Side-chain changes in a minibinder against a DUF6265 protein

The target was a DUF6265 domain-containing protein from Gammaproteobacteria, and the sequence used may represent a single domain. The site was a surface of beta strands and adjoining loops, with a mix of aromatic, polar and charged side chains.

Target sequence: MKRFFSFMVLLACQQSVFATSCDNLQSLNWLVGNWQAEDENYKTTESWQAVSANTFEGHGQTESIAKNKIVSSETLRLVMMSGEVFFWAKVANNELPVAFKLTECTALSATFENRNHDFPQTLSYQLQDQNLLTVLVAGEQGKNFSIHYSRVEMQN

The starting binder, a helical protein of 68 residues: MKKVDAEKFLKLLREGDEEAYKKIVKNASLEELKELFDYVADNGTPEELQKFFFLVMENSPYFSEFFQ

Predicted complex (target, then binder):
């Protein structure tokens, strides 16, 4: 008489789904810190700090490696107003800030839109892991590129 | 004024002829920059489009108007 070792026990895998509100800045705390991307031609940095429940302040900068100089800098803000979150960018040489509305978010992502632009119309931040952030810069008809940031510590 | 040749521009970008493609961006009107951008978006890679975007940022007085 042969004994059969039959039967796999099915393990039920429960997935926890977290609902993320797009109407507060605390769900964006993962963005806080210092971020750097570099290729052979340009070094780009972006930094964020929480200054209140309703405001993050940020700074963006692009440096030309060949010229060893800053070629663009930006003042950035995330501001909660009337239950909405807005991304504002003011380029140092630009007369007017550009605003994008937070329209989609998850626990690890946020999408900001301005449909009045040709390009960009969307900025999509995706935290790939706690030290890797992808920013998709996109417009109409497949016009897009991504900036791949690594988290850096404050050294400078 | 000469029309910008977008096919030649993308070729120069791919060949790494920095002096040539930076000069094109530096001298381009806003409308010519939009034509170059559309061409690179349609015929290039996302990395090439990103490079073009940063070239305009670095070399053109019209960069901020891409955000309009």
């Amino acid at each position: 008489m042969k004994r059969f070792f039959s039967f796999m026990v099915l393990l039920a895998c429960q997935q926890s789904v977290f609902a993320t509100s797009c109407d507060n800045l605390q769900s964006l705390n993962w963005l806080v810190g210092n971020w750097q991307a570099e290729d052979e031609n340009y070094k780009t940095t972006e930094s964020w700090q929480a200054v209140s429940a309703n405001t993050f302040e940020g700074h963006g900068q692009t440096e030309s490696i060949a010229k060893n100089k800053i070629v663009s800098s930006e003042t950035l803000r995330l501001v909660m107003m009337s239950g909405e979150v807005f991304f504002w960018a003011k380029v140092a040489n630009n007369e007017l800030p550009v605003a994008f509305k937070l329209t989609e978010c998850t626990a690890l992502s946020a999408t900001f839109e301005n449909r009045n632009h040709d390009f960009p119309q969307t900025l999509s931040y995706q935290l790939q892991d706690q030290n890797l952030l992808t920013v998709l810069v996109a417009g109409e008809q497949g016009k897009n590129f991504s900036i791949h940031y690594s988290r850096v510590e404050m050294q400078n | 004024m000469k029309k910008v040749d977008a096919e030649k521009f993308l070729k120069l970008l791919r060949e790494g002829d920095e002096e040539a493609y930076k000069k094109i961006v530096k001298n381009a009107s806003l409308e010519e920059l939009k034509e170059l951008f559309d061409y690179v978006a349609d015929n290039g890679t996302p990395e090439e489009l990103q490079k073009f975007f940063f070239l305009v940022m670095e070399n053109s007085p019209y960069f901020s108007e891409f955000f309009q």

All structures were computed, and every effect on binding was a judgment drawn from a predicted interface, with nothing measured. Each variant carried one mutation made on the best design so far, which I call the incumbent. Mutations always refer to the binder.

The first mutation was F54->S, in helix 4, where the phenylalanine rested against target Y42 and T62. Relative to the incumbent, predicted binding deteriorated sharply. The variant could not be placed reliably on the target, which suggests that a small polar serine could not replace the surface the ring had covered.

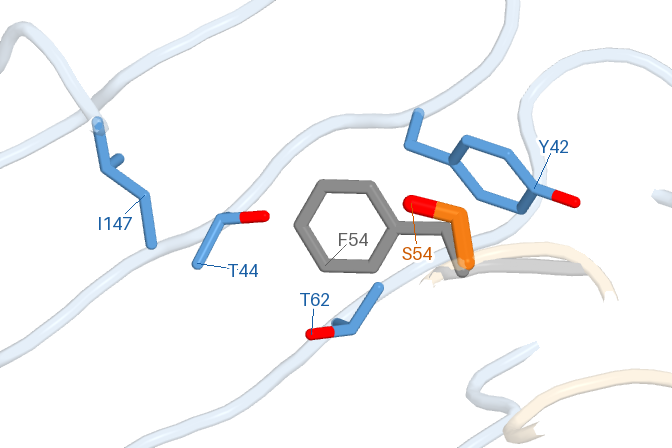
F54->S overlaid on the earlier pose near target Y42, T44, T62 and I147, with the old side chain gray, the new one orange and target residues blue. These views use one predicted model apiece and draw its polar contacts as dashes; the text counts only contacts that most of the models share.

F53->I changed the neighboring ring, which lay against target F119 and F145. It made for a far worse binder in the prediction, with no dependable binding position. Isoleucine is also hydrophobic, so the two target rings probably needed the reach and flat face of another aromatic.

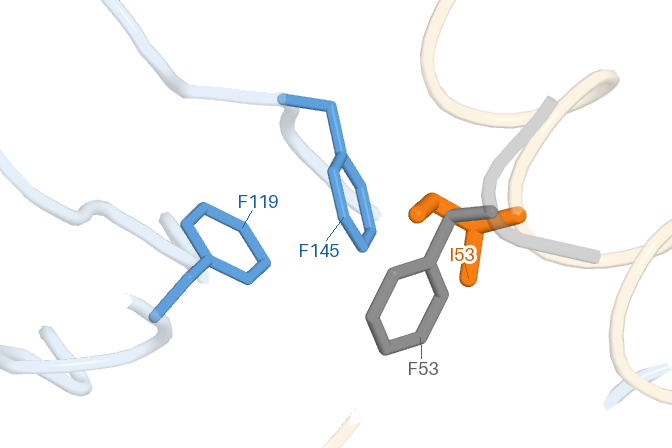
F53->I with target F119 and F145.

E58->M replaced a helix 4 glutamate that hydrogen-bonded to target Y42 and S64, formed a salt bridge with target K67, and lay against target Y42, K67 and V71. Computed binding was severely impaired, and no trustworthy complex emerged. Methionine is of similar length but has no carboxylate, so the loss of the polar interactions was the likely cause.

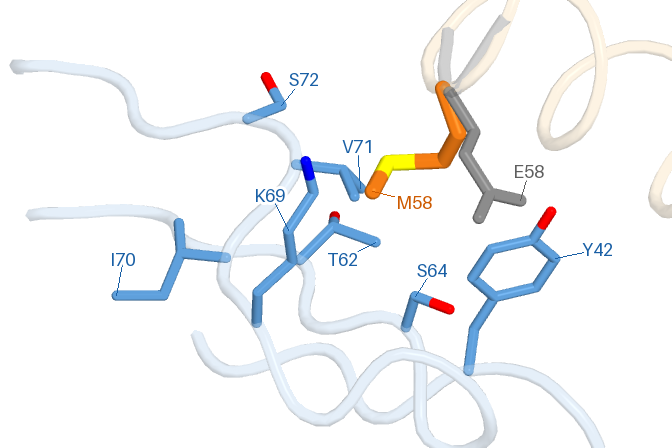
E58->M overlaid on the earlier pose, with target residues including Y42, S64 and V71.

A41->R altered a helix 3 alanine that sat against target K143. This form was predicted to grip the target far less tightly, and its placement was uncertain. Arginine plausibly crowded a close approach while bringing positive charge next to a lysine.

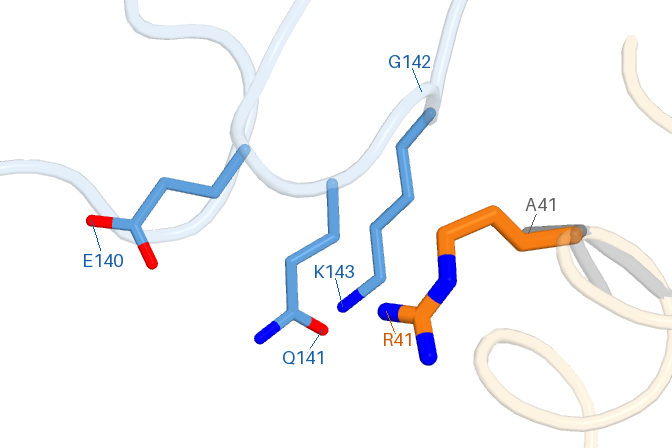
A41->R overlaid on the earlier pose beside target E140, Q141, G142 and K143.

E58->W returned to the glutamate held among target Y42, S64, K67 and V71. Once it was made, the binder was expected to hold on much more loosely than the incumbent. No convincing arrangement was found. A large ring apparently made up for the missing acid no better than methionine had.

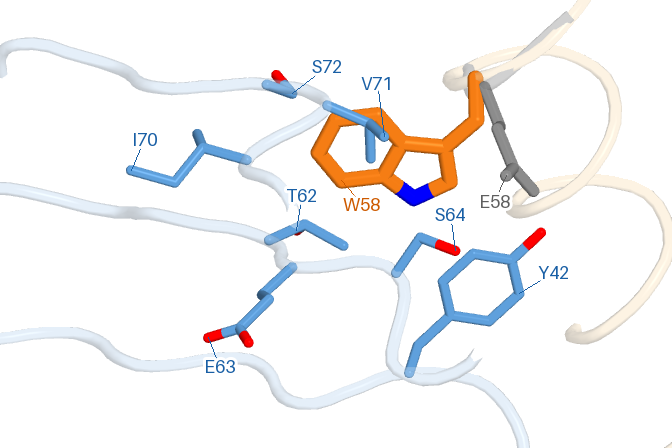
E58->W overlaid on the earlier pose, with target residues including Y42, T62, S64 and V71.

M57->F replaced the helix 4 methionine lying across target T62 and S72. The variant was computed to lower affinity greatly and had no well-defined docking position. A flexible methionine may fit over these small strand residues in a way that a rigid ring cannot.

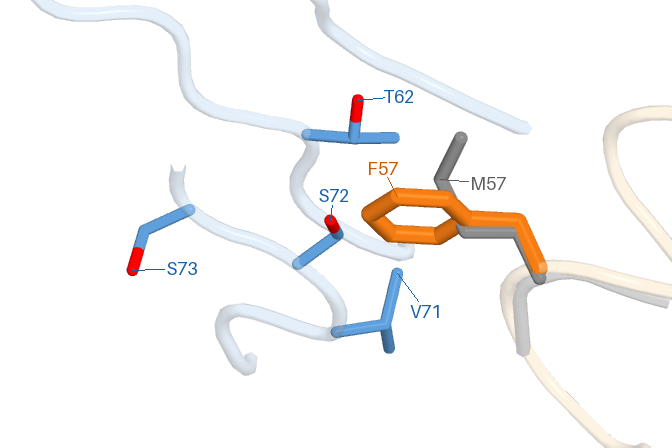
M57->F overlaid on the earlier pose near target T62, V71, S72 and S73.

E18->Y was in helix 2, where the glutamate only grazed target N41. Predicted binding deteriorated compared with the incumbent. The tyrosine brushed target Y42 instead, and such faint contacts did not explain the loss.

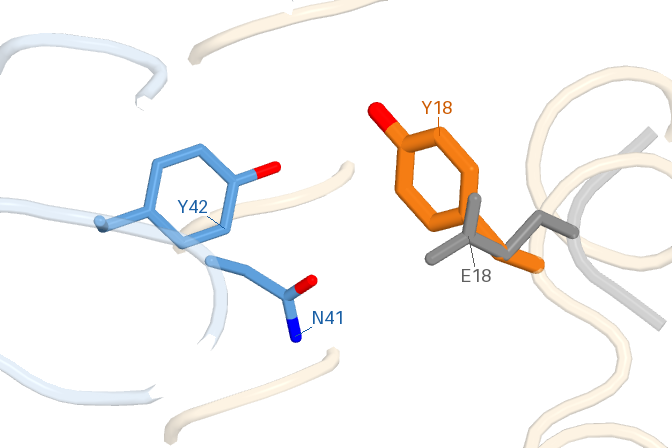
E18->Y with target N41 and Y42.

L55->V shortened a helix 4 leucine in marginal contact with target Y42. The modelled result was an essentially unchanged binder, so the starting design remained the incumbent. Valine kept the same light touch, suggesting that little depended on the longer side chain.

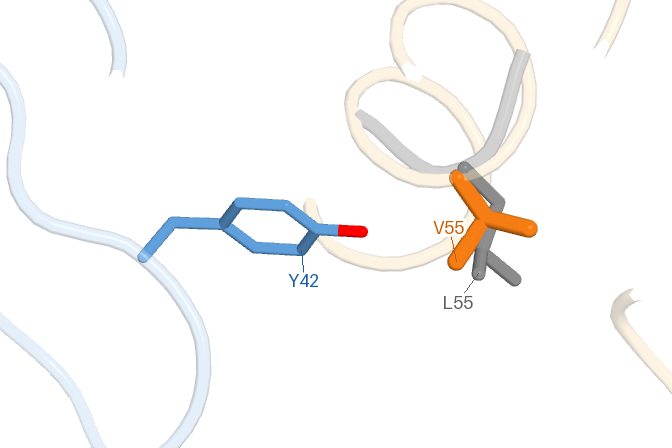
L55->V with target Y42.

K51->H changed a helix 4 lysine that just reached target N41. Predicted binding was improved, and this variant became the incumbent. Histidine lightly touched both target N41 and Y42, while binder N59 gained a hydrogen bond to target K67. A compact, mostly neutral ring may have let the helix settle better, though the direct contacts were slight.

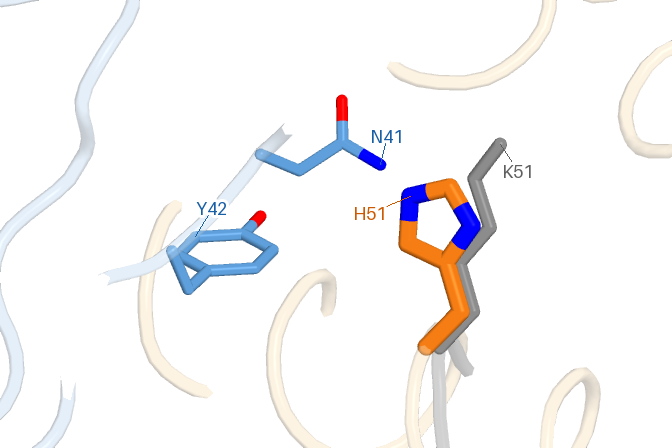
K51->H with target N41 and Y42.

Q50->K, made with H51 in place, replaced a helix 4 glutamine resting on target F145. This form was predicted to grip much more tightly and took over as the incumbent. Lysine kept the F145 contact and added a hydrogen bond to the backbone of target S146. Binder H51 now sat firmly against target N41, although the bond from binder N59 to target K67 was lost. Lysine probably suited the spot because its hydrocarbon stem could lie on the ring while its amine reached polar partners, with the acidic target D39 also nearby.

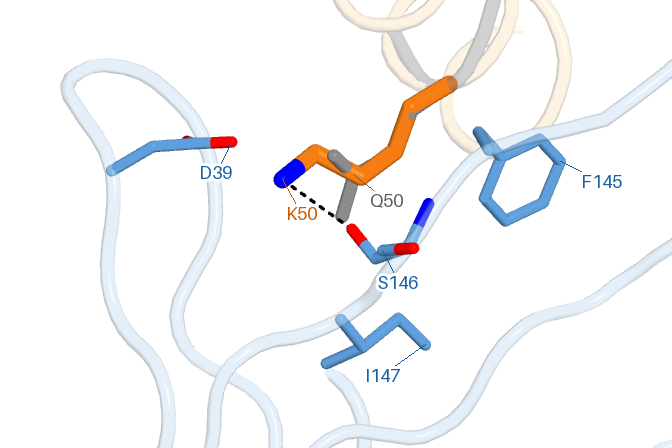
Q50->K with target D39, F145, S146 and I147.

F37->L changed a helix 3 phenylalanine that contacted target F119 and K143. With this mutation, the binder was expected to grip far more loosely than the incumbent. Leucine still met F119 but no longer K143, and a new contact between binder F63 and target V91 did not compensate. The full ring seemed necessary to span both partners.

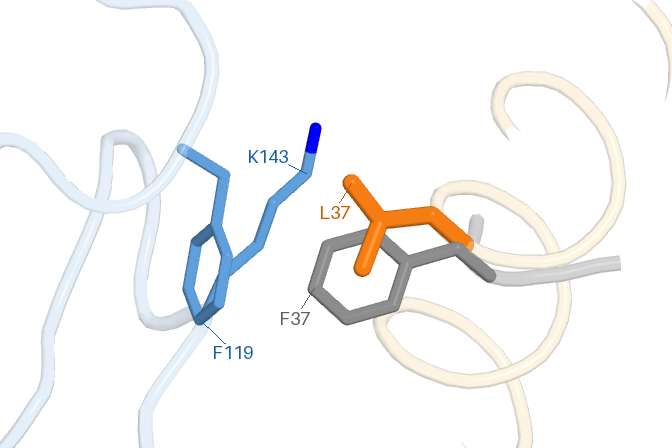
F37->L with target F119 and K143.

E32->D shortened a helix 3 glutamate that had no consistent contact with the target. It was computed to preserve affinity and was not kept. Aspartate also stayed clear of the target, which probably explains the tolerance. A hydrogen bond between binder S64 and target E95 disappeared at no evident cost.

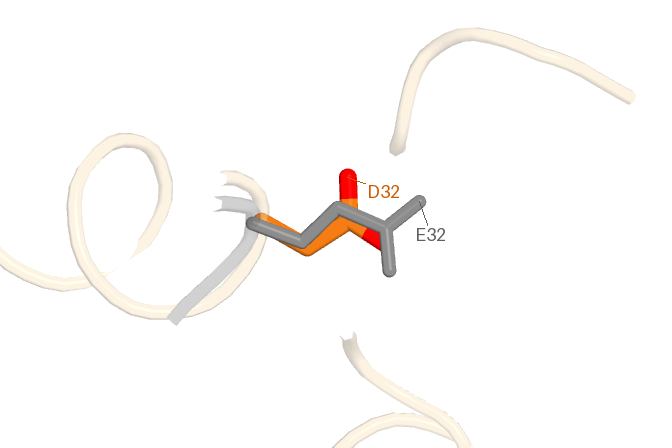
E32->D, with no target residue near enough to draw.

E58->D shortened the glutamate that bonded to target Y42, S64 and K67 and touched target V71. Predicted binding stayed about the same, and the incumbent stood. Aspartate lost the hydrogen bond to target S64 but kept the one to Y42, the K67 salt bridge and the packing, and it added a backbone hydrogen bond with K67. Binder N59 regained its bond to that lysine, while binder H51 eased off target N41. Set beside methionine and tryptophan, this suggested that the carboxylate mattered more than the exact length.

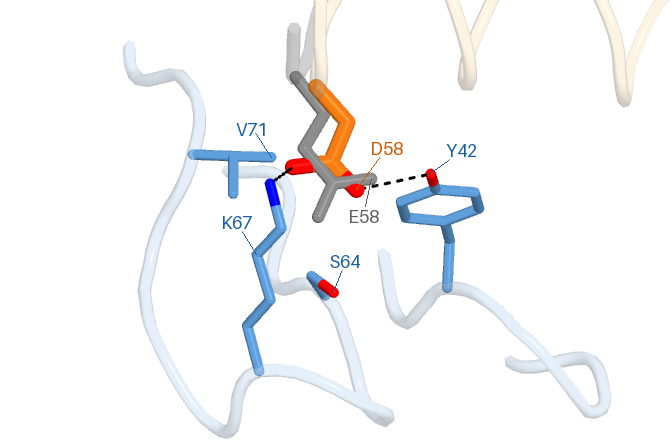
E58->D with target Y42, S64, K67 and V71.

L49->T replaced a helix 4 leucine nestled against target K143, N144 and F145. It made for a comparable binder in the prediction and was not carried forward. Threonine only skimmed N144 and F145, so close packing here appeared dispensable.

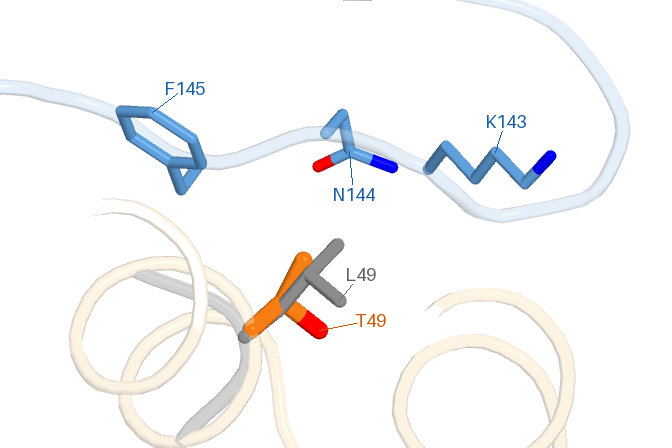
L49->T with target K143, N144 and F145.

E58->L put a branched hydrocarbon in place of the glutamate bonded to target Y42, S64 and K67. Modelled binding was badly impaired, and the binder had no reliable position on the target. All three uncharged replacements had now fared poorly where aspartate held up, strengthening the case for an acid.

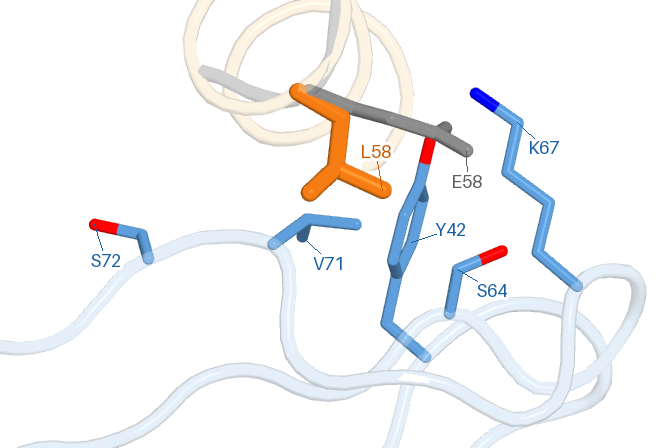
E58->L overlaid on the earlier pose near target Y42, S64, K67, V71 and S72.

F67->Y added a hydroxyl to a helix 5 ring that, in the incumbent, leaned on target P120. This form was predicted to grip about as tightly and was not adopted. Tyrosine kept P120 and also reached target V91, while binder S64 lost its hydrogen bond and packing with target E95. The changes may have offset each other, or simply counted for little.

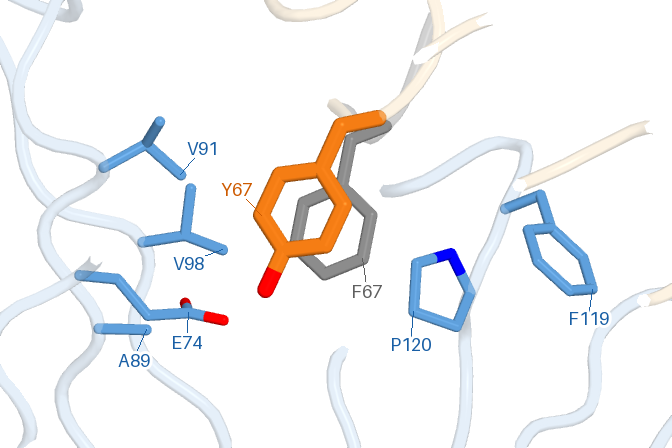
F67->Y with target residues including V91, V98, F119 and P120.

L49->E placed an acid where leucine met target K143, N144 and F145. Once it was made, the expected grip was far looser than the incumbent's, and no credible complex formed in the prediction. Since threonine had been tolerated, lost packing alone was an unlikely cause. More probably, partly burying a charge cost more than the nearby lysine could repay.

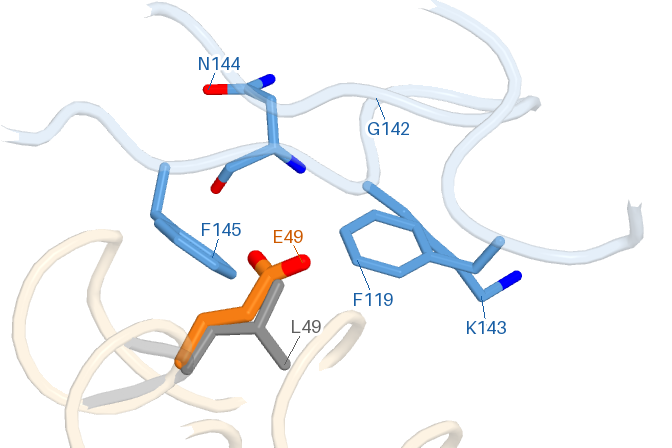
L49->E overlaid on the earlier pose near target F119, G142, K143, N144 and F145.

F66->L changed a helix 5 phenylalanine in glancing contact with target F119. The variant was computed to enhance affinity and became the incumbent. Leucine touched F119 just as lightly, so the contacts did not explain the gain.

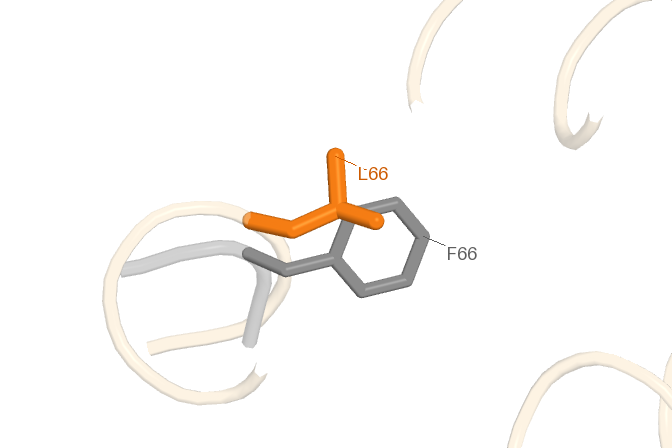
F66->L, with no target residue close enough to show.

The best design overall combined Q50->K, K51->H and F66->L, and was predicted to bind far better than the start.

Its sequence: MKKVDAEKFLKLLREGDEEAYKKIVKNASLEELKELFDYVADNGTPEELKHFFFLVMENSPYFSELFQ

Its interface was modelled with confidence. Binder K50 lay on target F145 and here formed a salt bridge with target D39, while binder H51 hydrogen-bonded to target N41. At the binder's C terminus, F67 rested on target F119 and Q68 on target V98. Binder E47 sat close to the like-charged target D39, a possible repulsion that no variant tested.

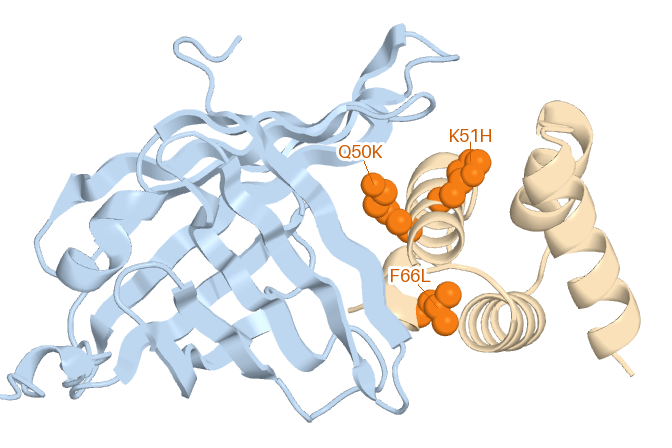
The whole final complex, with the target pale blue, the binder pale orange and the side chains that differ from the start as orange spheres.

For this target, the predictions favored an aromatic core on the binder: F37 across target F119 and K143, F53 against target F119 and F145, and F54 on target Y42 and T62. They also favored an acid at binder position 58, either glutamate or aspartate, facing target Y42 and K67. Around that core, they preferred lysine at binder position 50 near target F145 and D39, histidine at 51 beside target N41, and, for unclear reasons, leucine at 66. The binder tolerated aspartate at 32, threonine at 49, valine at 55 and tyrosine at 67. The predictions argued against trading the core rings for smaller side chains, removing the charge at 58, or introducing arginine at 41, glutamate at 49, phenylalanine at 57 or, less severely, tyrosine at 18.